The target is a kinesin light chain from leotiomyceta, possibly a single domain of it, with the sequence: MDWRNDNIAVWGACLGLGNLYFDQGKLKEAEEMYQRALAGYKKALGPDHTSTMNTVNNLGNLYSVQGKLKAAEAIYKRALAGKEKALGPDHTLTLNTVNNLGNLYSDQGKLKAAEAMYQRALAGYEKALGTENPKIRIRWNSRSSS

The starting minibinder has the sequence: SRRERLIAEWKRGVEDITAGFNVEFGYLQAKLADLQARGASKEAIAETKNQMVQATEDLLADYDKLTAKYEKLLAQ

All structures and outcomes described here come from computation, and none has been measured by experiment.

The first round applies p.Phe21Tyr + p.Glu57Gly + p.Leu74Met to the binder, and the variant's predicted grip on the target is far looser than before. In the parent sequence, Phe21 rests against target Ala13, Leu74 against target Trp3, and Glu57 lies along target Leu17 while hydrogen-bonding to target Tyr21. Glycine removes that side chain and tends to destabilize helices, but the variant cannot be placed reliably, so the cause remains open.

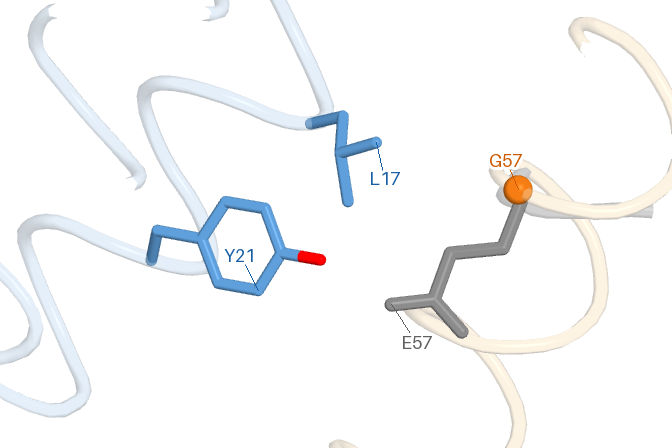
Close-up of p.Glu57Gly, with the old side chain in gray, the new residue in orange and target Leu17 and Tyr21 in blue. In every panel, a dashed line is a polar contact in that particular model; the discussion ignores those that don't recur across predictions.

The p.Glu71Ser variant shows essentially unchanged binding in the prediction. Glu71, in the binder's second helix, leans on target Trp3 and forms a salt bridge with target Arg4, whereas the short serine only grazes them. The charge pair therefore appears dispensable. The parent sequence is retained.

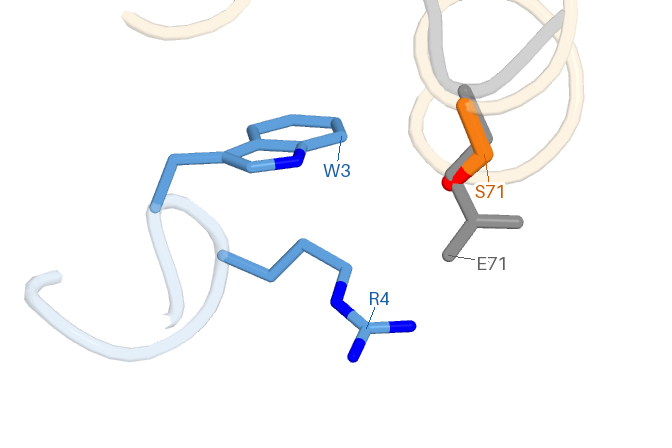
The p.Glu71Ser mutation beside target Trp3 and Arg4.

Taken together, p.Arg3Glu + p.Trp10Phe + p.Glu57Lys seem not to matter for predicted binding. Binder position 3 gives up marginal contact with target Met1 and Trp3, Phe10 keeps only target Trp3 among the tryptophan's partners, and Lys57 loses the hydrogen bond to target Tyr21 and most contact with Leu17. A neutral total can conceal opposing effects. None of the mutations is carried forward.

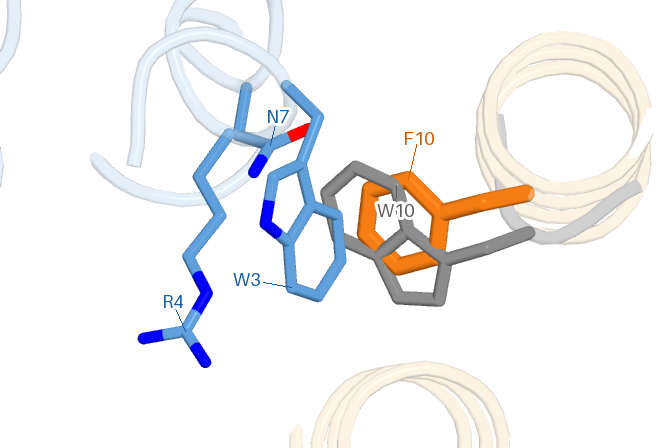
The p.Trp10Phe mutation with target Trp3, Arg4 and Asn7.

For the p.Tyr63Phe variant, the computed affinity holds steady. Tyr63, in the binder's second helix, hydrogen-bonds to target Asn7 and sits against target Val10 and Trp11. Without its hydroxyl, the ring retains the Val10 contact, which suggests that aromatic packing suffices here. The parent sequence keeps its tyrosine.

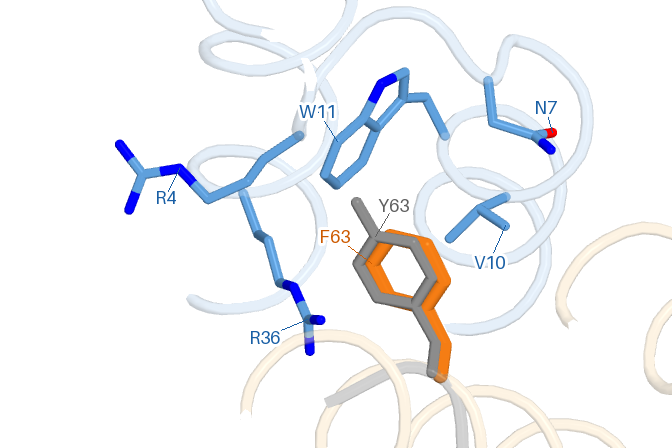
The p.Tyr63Phe mutation among target Arg4, Asn7, Val10, Trp11 and Arg36.

In silico, the p.Asp64Arg variant's affinity declines steeply relative to the parent sequence. Asp64, in the binder's second helix, forms a salt bridge with target Arg36, and with arginine in its place no dependable bound arrangement emerges. The likely explanation is that a compact, complementary charge gives way to a bulky, repulsive one. Asp64 stays.

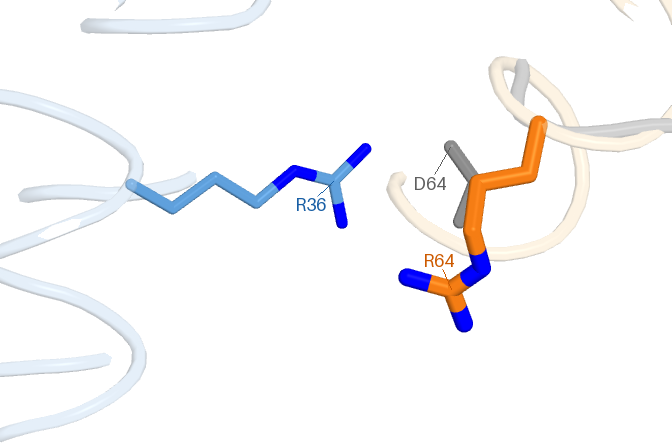
The p.Asp64Arg variant laid onto the earlier design's pose, with target Arg36.

With p.Trp10Phe alone, the modelled grip is tighter than before. Tryptophan at this first-helix position touches target Trp3, Arg4 and Asn7, while phenylalanine engages only Trp3. The smaller ring may fit more comfortably beside the target's indole, although the contacts do not themselves explain the gain. In hindsight, its companions in the third round probably cancel this benefit. The variant becomes the parent sequence.

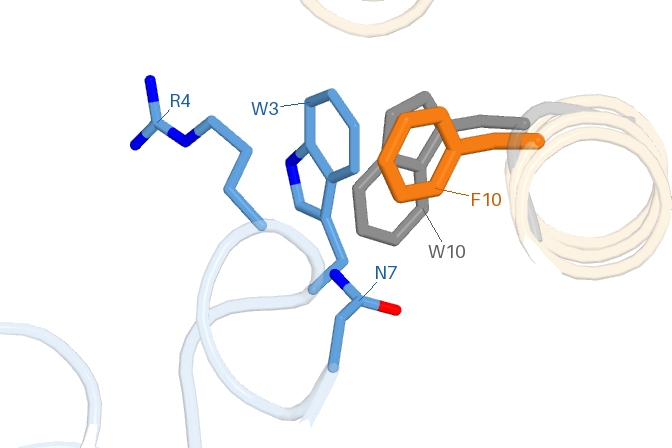
Close-up of p.Trp10Phe against target Trp3, Arg4 and Asn7.

The p.Glu57Ala + p.Leu59Glu + p.Thr67Glu variant shows greatly reduced predicted binding and is set aside. On the binder's second helix, Ala57 cannot hydrogen-bond to target Tyr21, Glu59 brings a charge near nonpolar target Ala13, and position 67 exchanges packing against target Arg4 for a hydrogen bond to Asn7. Some new packing appears elsewhere, but binder Tyr63 parts from target Asn7 and binder Asp64 loses its salt bridge to target Arg36. The disturbance thus extends beyond the mutated sites.

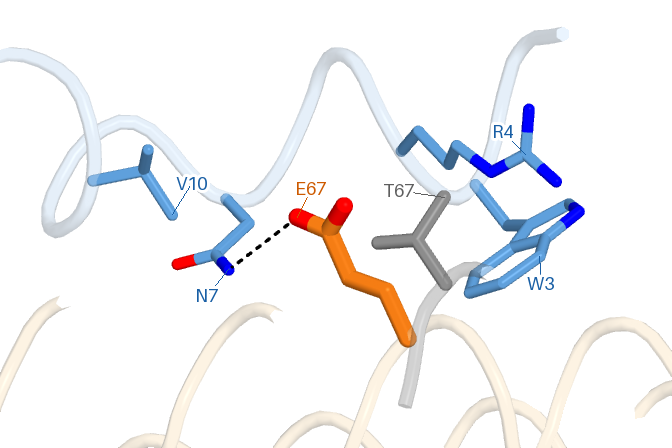
The p.Thr67Glu mutation with target Trp3, Arg4, Asn7 and Val10.

The combination p.Lys11His + p.Val53Phe + p.Thr56Tyr seems to hurt modelled binding severely and is discarded. In the parent sequence, Lys11 pairs with target Asp6, Val53 nestles among target Leu17, Leu20 and Tyr21, and Thr56 meets target Ala13 and Leu17. Aromatic rings could overcrowd this close-fitting surface, and mostly neutral histidine is a poor salt-bridge partner, but without a credible model of the complex both ideas remain conjecture.

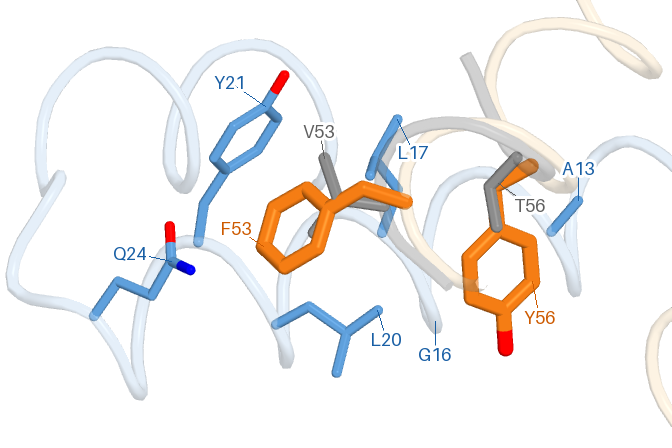
The p.Val53Phe + p.Thr56Tyr mutations with target Ala13, Gly16, Leu17, Leu20, Tyr21 and Gln24.

For the p.Glu57Met variant, the predicted affinity declines sharply. Binder Glu57 offers target Leu17 a hydrocarbon stem and target Tyr21 a hydrogen-bond acceptor. Methionine, though similar in length and more hydrophobic, merely brushes both. This isolated mutation suggests that the carboxylate anchors the side chain in a way that nonpolar character cannot replace. Glutamate is kept.

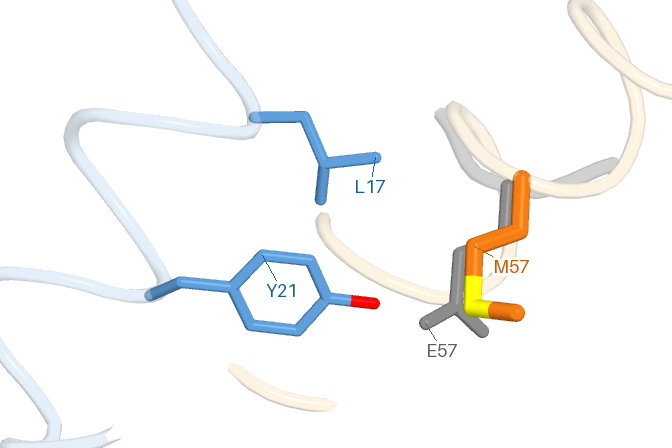
The p.Glu57Met mutation beside target Leu17 and Tyr21.

In silico, the affinity of p.Val14Tyr + p.Lys49His + p.Asp64Tyr falls far below that of the parent sequence, which is retained. Binder Tyr14 settles against target Asn7 and Ala9, where valine makes little contact. Binder His49 meets target Leu20, Asp23 and Gln24, hydrogen-bonding to the last, and Tyr64 reaches target Val10. However, the salt bridges to target Asp23 and Arg36 disappear and the binder shifts, costing its Val53, Thr56 and Tyr63 established contacts. The new packing apparently cannot compensate.

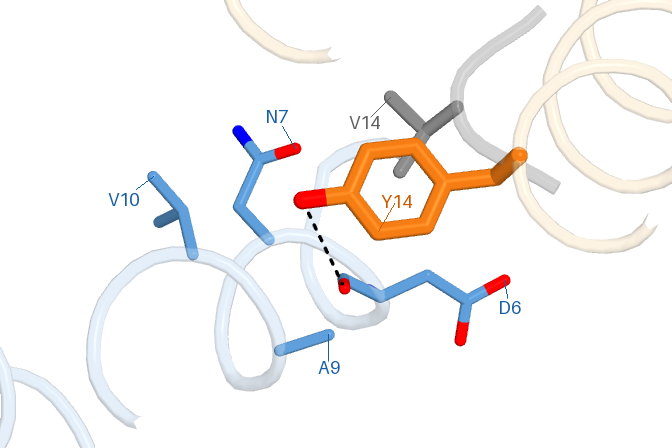
The p.Val14Tyr mutation with target Asp6, Asn7, Ala9 and Val10.

The p.Leu74Phe variant's expected grip is no tighter or looser than before. Near the end of the binder's second helix, leucine and phenylalanine both rest against target Trp3, so either hydrophobic side chain seems adequate. Leucine remains.

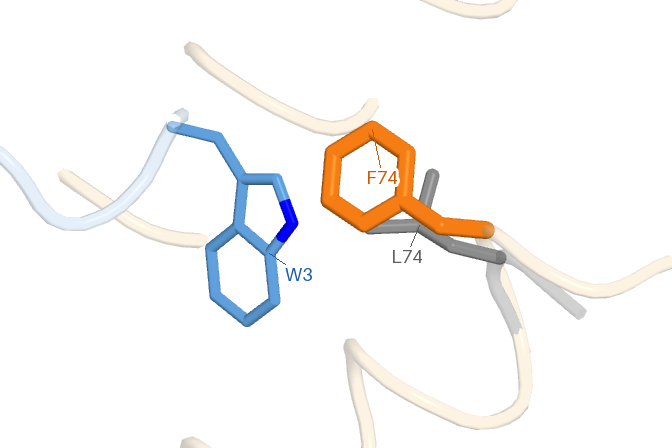
The p.Leu74Phe mutation next to target Trp3.

The p.Ala30Gly + p.Leu59Tyr + p.Thr67Ser variant shows improved binding in the prediction. Whereas binder Leu59 scarcely reaches target Ala13, Tyr59 covers both Val10 and Ala13. Binder Ser67 hydrogen-bonds to target Arg4 in place of threonine's packing, and binder Phe10 now touches Arg4 too. Position 30, in the first helix, has no persistent target contact in either form. The broader nonpolar coverage and the new hydrogen bond are both plausible contributors, though this round cannot separate them. All three mutations enter the parent sequence.

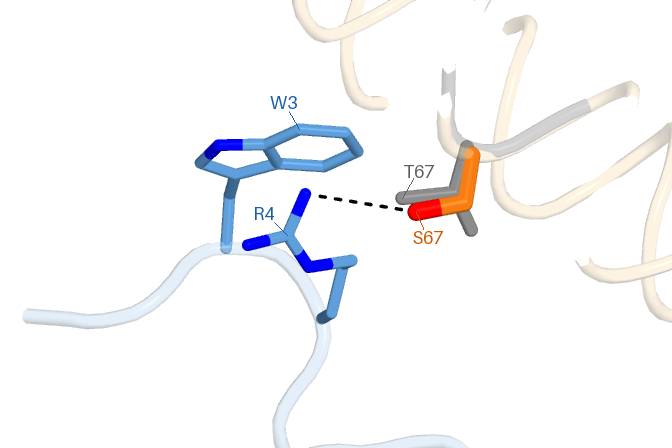
The p.Thr67Ser mutation with target Trp3 and Arg4.

The p.Glu71Arg mutation seems not to matter for computed binding and is not adopted. It replaces the salt bridge to target Arg4 with a nearby positive charge. This tolerance agrees with the serine result and contrasts with the reversal at binder position 64, perhaps because flexible side chains beside a target loop can adjust more freely.

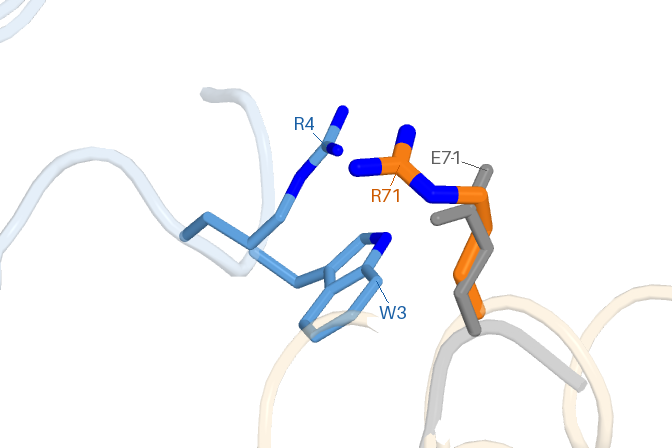
The p.Glu71Arg mutation beside target Trp3 and Arg4.

For p.Phe25Met + p.Met52Phe + p.Glu57Asp, the modelled affinity declines, and the parent sequence stands. Binder Phe25 and Met52 by now only skim target Leu20; Met25 loses even that, and Phe52 adds nothing evident. Binder Asp57 preserves the charge but loses the hydrogen bond to target Tyr21 and close contact with Leu17. Its shorter reach is a plausible cause, although it is not tested alone.

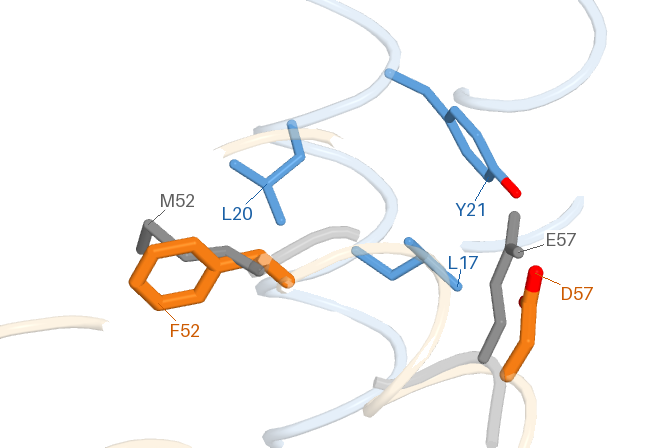
The p.Met52Phe + p.Glu57Asp mutations with target Leu17, Leu20 and Tyr21.

In silico, the p.Lys49Arg variant's affinity is on par with that of the parent sequence. Lys49, in the binder's second helix, forms a salt bridge with target Asp23, while arginine finds no lasting partner. That bridge therefore appears to contribute little. Lysine is retained.

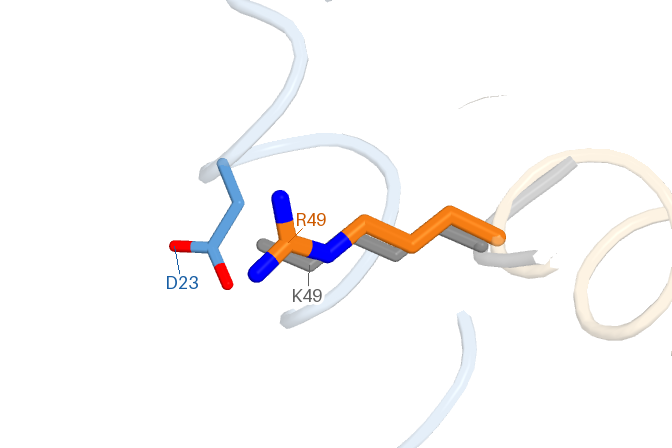
The p.Lys49Arg mutation with target Asp23.

With p.Val14Thr + p.Val53His + p.Glu71Asp, the predicted grip is much looser than before, and the variant is dropped. No trustworthy complex is obtained. Because binder Val14 makes only glancing contact and position 71 tolerates other substitutions, suspicion falls on binder His53, a larger, polar residue facing target Leu17, Leu20 and Tyr21. This fits the round containing Phe53, but neither round isolates the position.

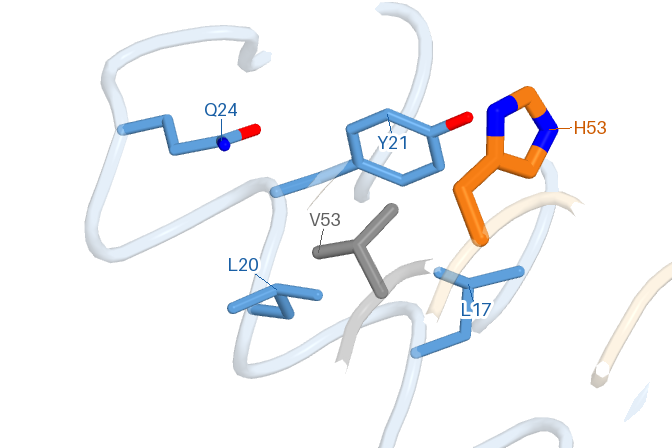
The p.Val53His mutation among target Leu17, Leu20, Tyr21 and Gln24.

The p.Tyr59Lys variant shows greatly reduced computed binding. Lysine keeps contact with target Ala13 but not Val10. Binder Leu60 and Tyr63 gain some packing, yet binder Phe21 leaves target Ala13, Tyr63 leaves target Asn7, and Ser67 loses its hydrogen bond to target Arg4. A broad, uncharged ring at position 59 thus seems to suit this nonpolar patch and help seat the surrounding interface. Tyrosine stays.

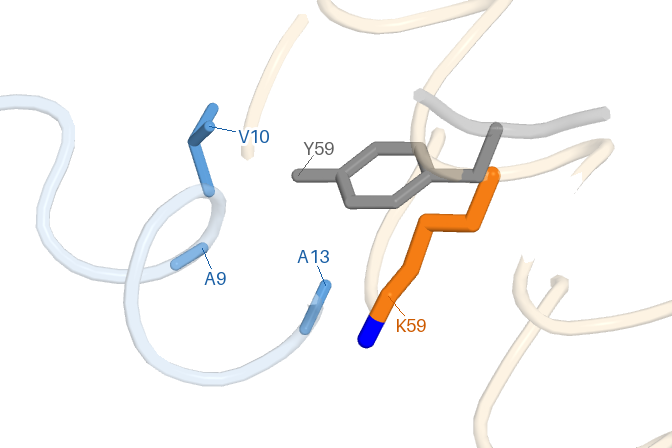
The p.Tyr59Lys mutation with target Ala9, Val10 and Ala13.

The combination p.Tyr59Phe + p.Glu71Ile + p.Leu74Phe seems to make no difference to predicted binding and is not taken up. Binder Phe59 still covers target Val10 and Ala13, suggesting that the ring matters more than the hydroxyl. Binder Ile71 lies against target Trp3 and Arg4 without a salt bridge, and Phe74 maintains the Trp3 contact.

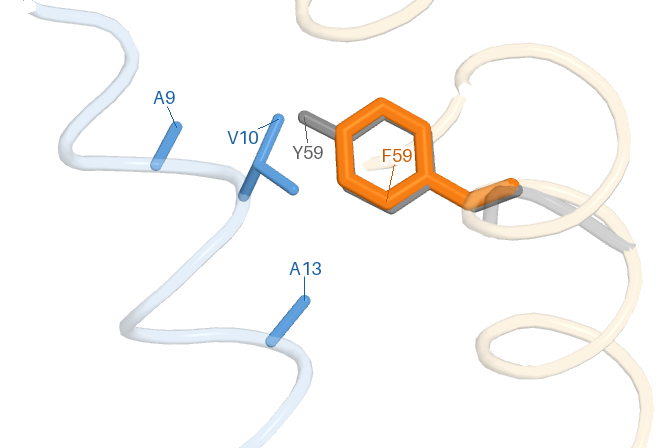
The p.Tyr59Phe mutation with target Ala9, Val10 and Ala13.

The best design overall carries p.Trp10Phe + p.Ala30Gly + p.Leu59Tyr + p.Thr67Ser and is predicted to bind far better than the starting minibinder. Its sequence is: SRRERLIAEFKRGVEDITAGFNVEFGYLQGKLADLQARGASKEAIAETKNQMVQATEDYLADYDKLSAKYEKLLAQ

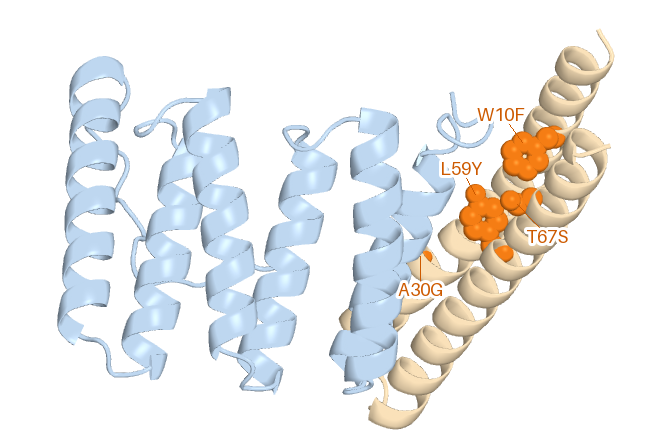
The whole final complex, with the target in pale blue, the binder in pale orange and side chains that differ from the start as orange spheres.

The predictions favor a binder whose second helix covers the target's nonpolar strip of Val10, Ala13, Cys14, Leu17 and Leu20. This calls for an aromatic ring, tyrosine or phenylalanine, at binder position 59, alongside either ring at 63, Leu60 and, probably, compact residues such as Val53 and Thr56. Two polar binder residues appear especially important: Glu57, with the reach to hydrogen-bond to target Tyr21, and Asp64, paired with target Arg36. At the target loop bearing Trp3 and Arg4, the predictions prefer phenylalanine to tryptophan at binder position 10, accept serine at 67 and leucine or phenylalanine at 74, and allow wide variation at 71.

The changes predicted to be most worth avoiding are replacing binder Glu57 and placing a positive charge at 59 or 64. Added bulk at 53 and 56 is also suspect, though only on the evidence of combined mutations. Salt bridges are best judged individually, since those made by binder Lys49 and Glu71 can each be lost at no evident cost to predicted binding.